The starting design is a 92-residue helical minibinder that lies against a BlaI/MecI/CopY family transcriptional regulator from Duncaniella muris, mainly through its second and third helices.

Target sequence: MMEQLTKREEEVMNKFWEKGEATVKEIIATYPEPRPSRTAISTFVKFLVDKGFLGHKPAGNNGFIYYPLIQ

Starting design: QLSAAAIKIIIPLIKILIRRLRGEGEEEELEEEFDRYLDQAVKQPAEVRQLISAAVEVFDYLDRGNYREAERILRNPRYRPLAYLIRIAANQ

Backbone model:
Amino acid sequence: MMEQLTKREEEVMNKFWEKGEATVKEIIATYPEPRPSRTAISTFVKFLVDKGFLGHKPAGNNGFIYYPLIQ
Amino acid sequence: QLSAAAIKIIIPLIKILIRRLRGEGEEEELEEEFDRYLDQAVKQPAEVRQLISAAVEVFDYLDRGNYREAERILRNPRYRPLAYLIRIAANQ
């Protein structure tokens, strides 16, 4: 890998490896209360996509579905 | 050492996070503005992206009332520029 994951990026990536594919809303729902914000999870997801760990596809008008590209 | 170009991305991102925390402005508009700067941020060096991730984490903890965890991040020598950048963003 060209770039290491931060602690929070690794945490989020593990959620995706467990779920297969998910929206940001679905990832947020996997956290105990108090849950992280949409802004926070969206940021970590965007960096994971940029680093090549996640792909994405449209989820209709509700944003994107993300899925692992790396095991 | 942060470049001037990096500062021009990080400061606006932190300003938006401050506005969100203060309840200022429309949430959807803040998210759209944040996303535009974030699109620029993904092109920055890892050091810059790590500071942005740390900033997002700090404000997420503050929003959730977890001030102890936010303070731990801000006091971490690894993220020393972050507290300074937050102070700058808050005073502009």

Binder helix 2 and the following loop cover the target helix bearing T39, T43, K46 and F47. Binder helix 3 runs from the target's E3 and F47 to its R8 and the loop from P34 to S37. All structures and binding effects described here come from modelling, not from experiment. Each variant is compared with the template, the best design up to that point.

With D35->I, in helix 2, predicted binding is reduced. The aspartate only grazes the target's K46, and isoleucine finds no lasting partner. Farther away, binder E57 loses its salt bridge to target R8, and binder D60 a hydrogen bond to target S37. Removing a negative charge near a lysine may contribute.

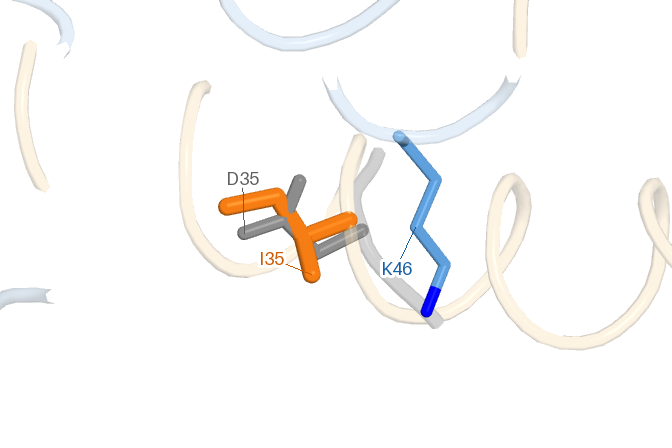
D35->I near target K46, with the old side chain gray, the new one orange and target residues blue. These views use one predicted model apiece and draw its polar contacts as dashes; some don't hold up in repeat predictions, and the text doesn't count them.

I52->M, in helix 3, gives a poorer predicted binder. Both side chains rest against the target's F47, but the same links to R8 and S37 disappear. Flexible methionine may brace the helix less well than branched isoleucine.

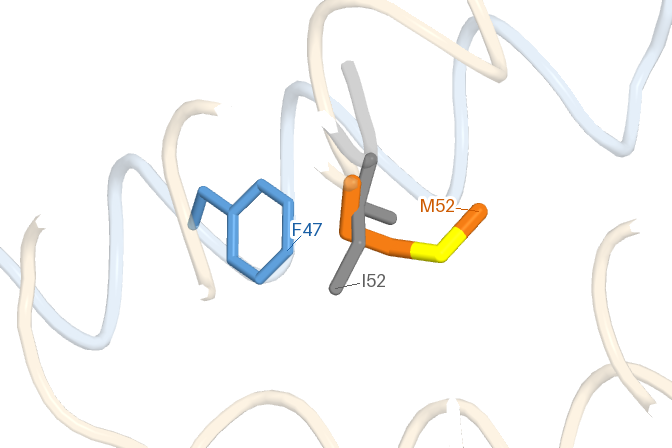
I52->M beside target F47.

The helix 3 pair I52->K/E57->D brings a large predicted loss. The model cannot place this binder reliably, so its contacts are unknown. A charge replaces the hydrocarbon against target F47, and the acid that pairs with target R8 is shortened. This variant cannot separate the two effects.

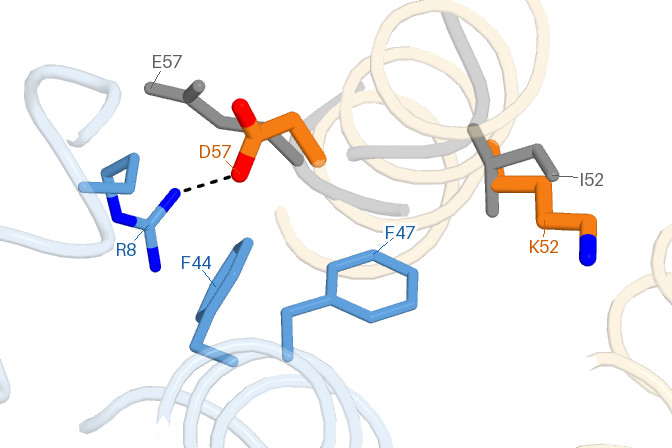
I52->K/E57->D with target R8, F44 and F47.

D60->Y, also in helix 3, reduces predicted binding. Aspartate hydrogen-bonds to both the backbone and side chain of target S37, whereas tyrosine lies against target R8 and P36. The ring apparently cannot replace a small acceptor fitted to this loop.

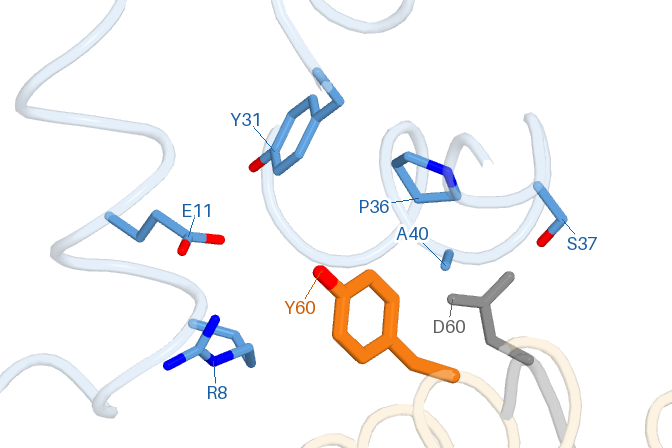
D60->Y among target R8, P36, S37 and A40.

For F34->Q, in helix 2, the result is a predicted loss. Glutamine keeps the contact with target T39 and adds a hydrogen bond to target T43, and binder D35 gains a salt bridge to target K46. These polar gains may be worth less than the aromatic ring's packing.

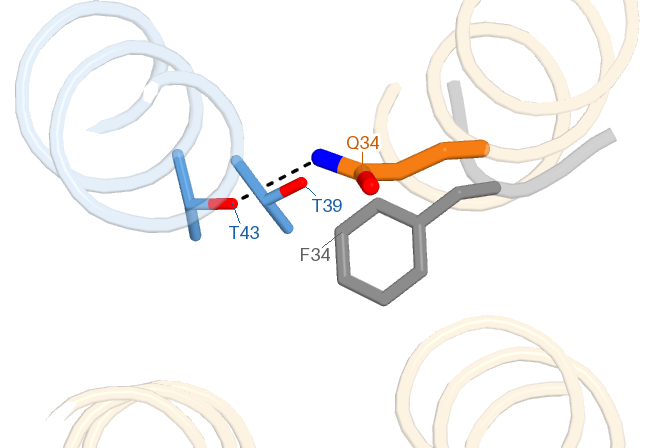
F34->Q with target T39 and T43.

Q50->Y leaves predicted binding essentially unchanged. This helix 3 glutamine only brushes target T6, and tyrosine makes no persistent contact, as might be expected at the rim of the interface.

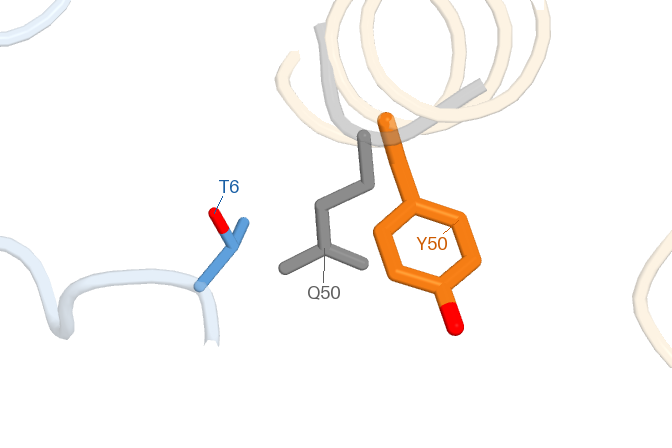
Q50->Y near target T6.

L38->E/D60->I, spanning helices 2 and 3, yields a much poorer predicted binder. No dependable bound arrangement emerges. Glutamate puts a charge where leucine nestled among target T43, K46 and F47, while isoleucine cannot hydrogen-bond to target S37 through its side chain. Either could be responsible.

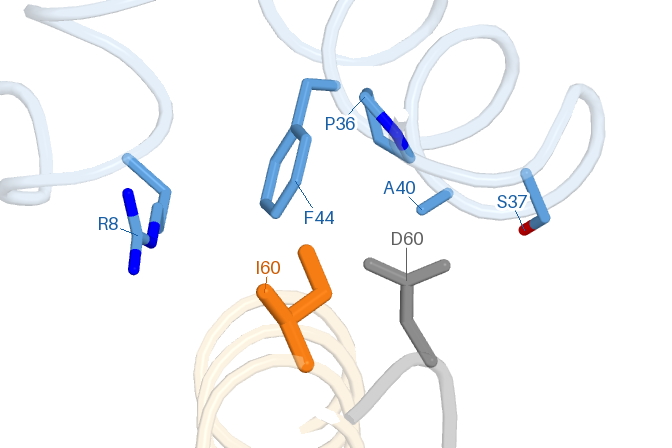
D60->I with target R8, P36, S37, A40 and F44.

With S53->E, in helix 3, predicted binding is greatly improved. Serine touches only the target's F47. Glutamate keeps that contact, reaches target F44 and E9, and hydrogen-bonds to target T6. Its methylenes probably fill space beside the aromatic rings while its tip finds a polar partner, outweighing the like charge of E9. This variant becomes the template.

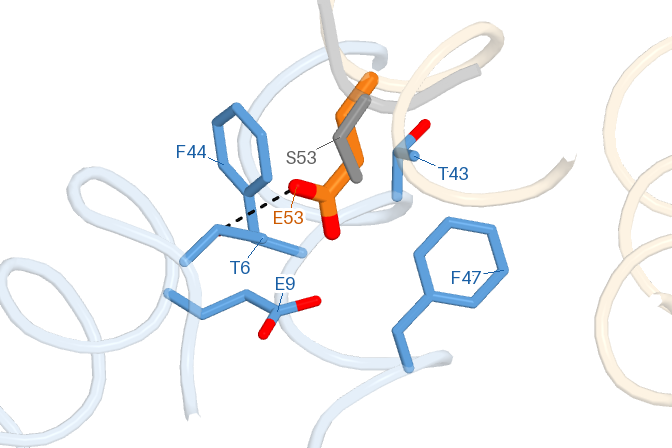
S53->E among target T6, E9, T43, F44 and F47.

L17->V, in helix 1, is neutral for predicted binding. Valine settles against target T39, which leucine scarcely reaches, but this exchange between hydrophobic residues seems too peripheral to matter. The template keeps leucine.

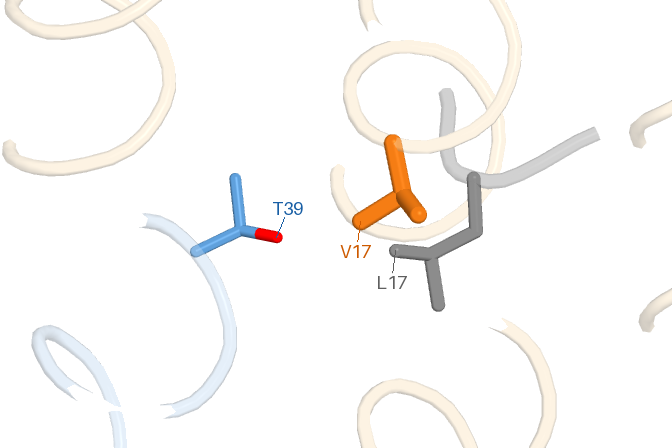
L17->V beside target T39.

E47->Y, in helix 3, produces a predicted gain. Neither residue holds a contact with the target, and binder Q50 loses its contact with target T6, so the interface offers no explanation. The tyrosine is carried forward.

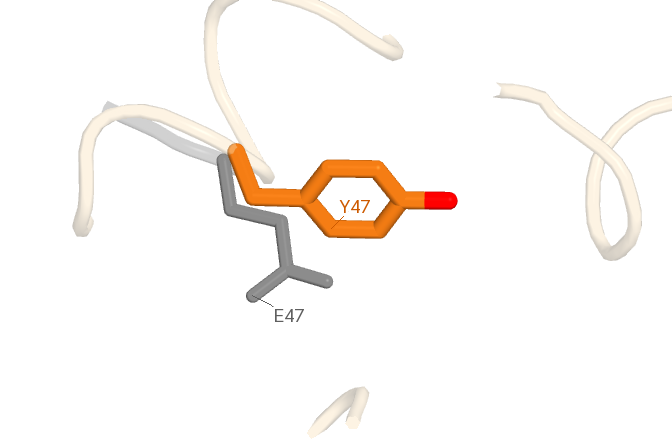
E47->Y, with no target residue close enough to be drawn.

V42->G, in the loop between helices 2 and 3, makes a poorer predicted binder. Valine sits against target K46, F47 and D50, whereas glycine only skims D50. The salt bridge from binder D35 to K46 also goes. With the rest of the loop unaltered, nothing seems to make up for the lost packing.

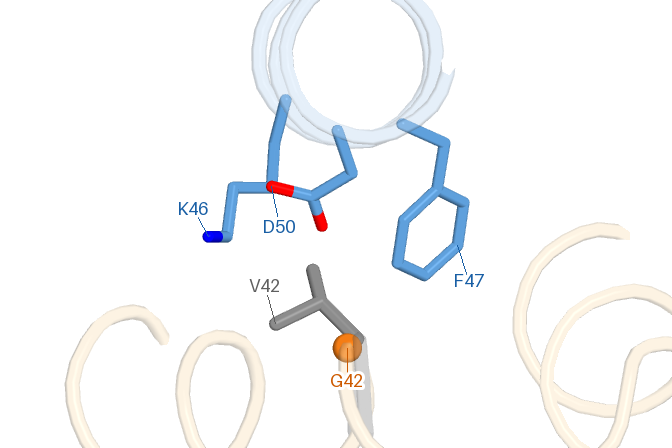
V42->G with target K46, F47 and D50.

V56->F, in helix 3, sharply reduces predicted binding. Valine fits against target A40 and T43, and with phenylalanine the model finds no trustworthy placement. The ring is probably too large for a spot where the two helices approach closely.

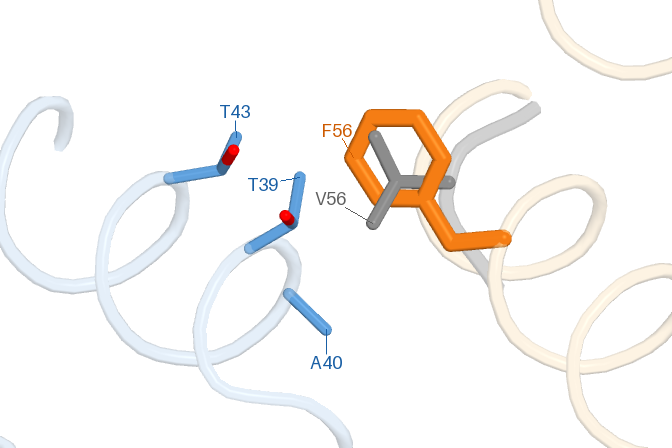
V56->F with target T39, A40 and T43.

E53->T causes a large predicted loss. Threonine at this helix 3 position still touches target F44, but gives up the hydrogen bond to T6 and the packing against E9 and F47. Like the original serine, it appears too short to span the site.

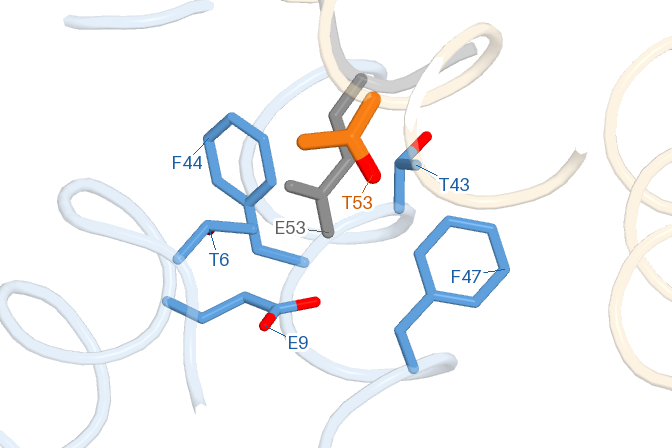
E53->T among target T6, E9, T43, F44 and F47.

After L21->Y/F34->Y, predicted binding is about the same. Position 21, in helix 1, stays clear of the target. Y34, in helix 2, keeps the contact with target T39 and adds a hydrogen bond to target T43. Glutamine made that bond too and fared worse, which suggests that the ring matters more, although the accompanying mutation clouds the comparison. Neither tyrosine is retained.

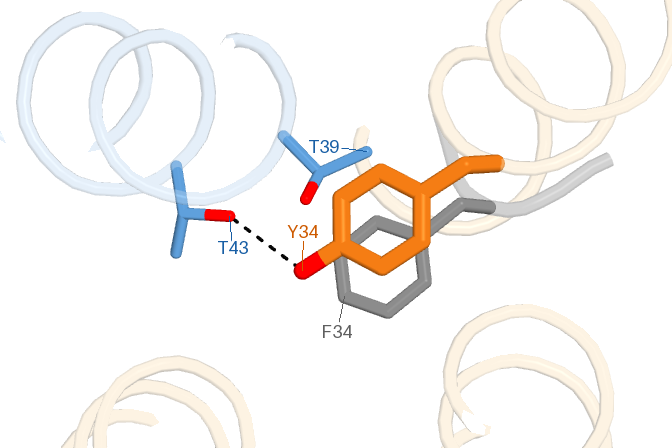
F34->Y with target T39 and T43.

The loop pair V42->G/K43->P gives a better predicted binder. Neither new residue holds a target contact, and binder D35 and D39 lose their salt bridges to target K46. Elsewhere, binder E31 trades a salt bridge to target R38 for a hydrogen bond to the backbone of T39, while binder I52 and V56 gain contacts with target F47 and T39, respectively. Since glycine alone was a predicted loss on this same template, proline makes the difference, though it is not tested by itself. Flexible glycine beside rigid proline may reshape the turn and reseat the helices. Both mutations enter the template.

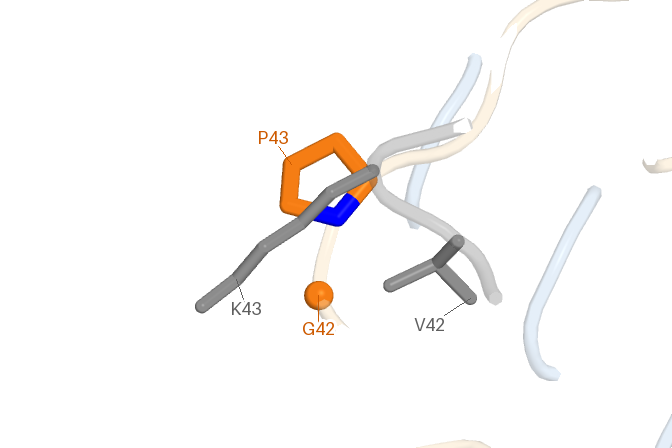
V42->G/K43->P, with the old binder laid onto the new pose and no target residue close enough to be drawn.

E57->D, in helix 3, has no appreciable effect on predicted binding and is not adopted. The shorter acid still leans on target R8 and forms the salt bridge. This points to the lysine as the likelier problem in I52->K/E57->D, although the template has changed since then.

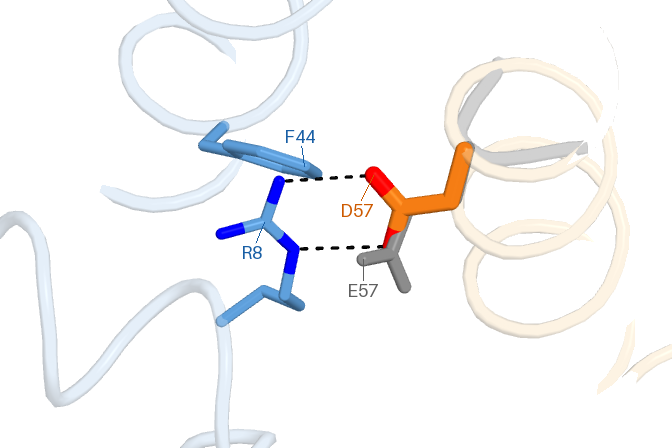
E57->D with target R8 and F44.

The best design overall carries V42->G/K43->P/E47->Y/S53->E. It is a far better predicted binder than the start, and its interface is modelled with confidence.

Final design: QLSAAAIKIIIPLIKILIRRLRGEGEEEELEEEFDRYLDQAGPQPAYVRQLIEAAVEVFDYLDRGNYREAERILRNPRYRPLAYLIRIAANQ

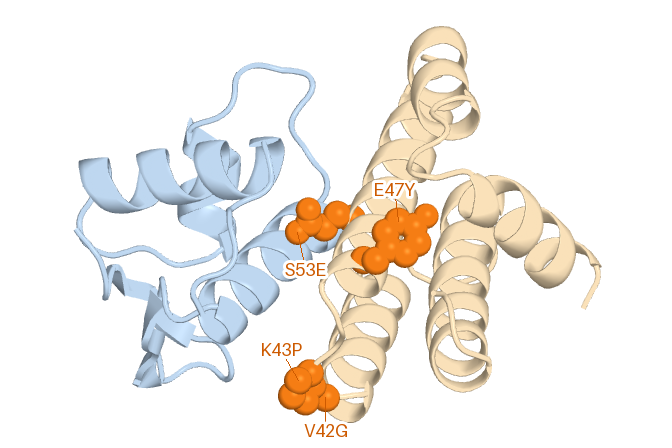
The final complex, with the target pale blue, the binder pale orange and side chains that differ from the start as orange spheres.

For this target, the predictions favor a compact hydrophobic center with well-placed polar groups around it. Binder L38 and I52 lie against target F47, a small hydrophobic residue at 56 fits against target A40, and an aromatic ring at 34 covers target T39. The clearest preference is for glutamate at 53, long enough to cross target F44 and F47 and hydrogen-bond to T6. Aspartate at 60 suits the loop at target S37, and either acid at 57 pairs with target R8. Binder R20, E31, R49 and R64 supply further polar contacts at the edges. Tyrosine at 47 and glycine-proline at 42 and 43 are favored without steadily touching the target.

The predictions disfavor bulk at 56, short side chains at 53, methionine at 52, glutamine at 34, isoleucine at 35, loss of the aspartate at 60, and glycine at 42 without the neighboring proline. Charges at 38 and 52 also look risky, though each is tested only alongside another mutation.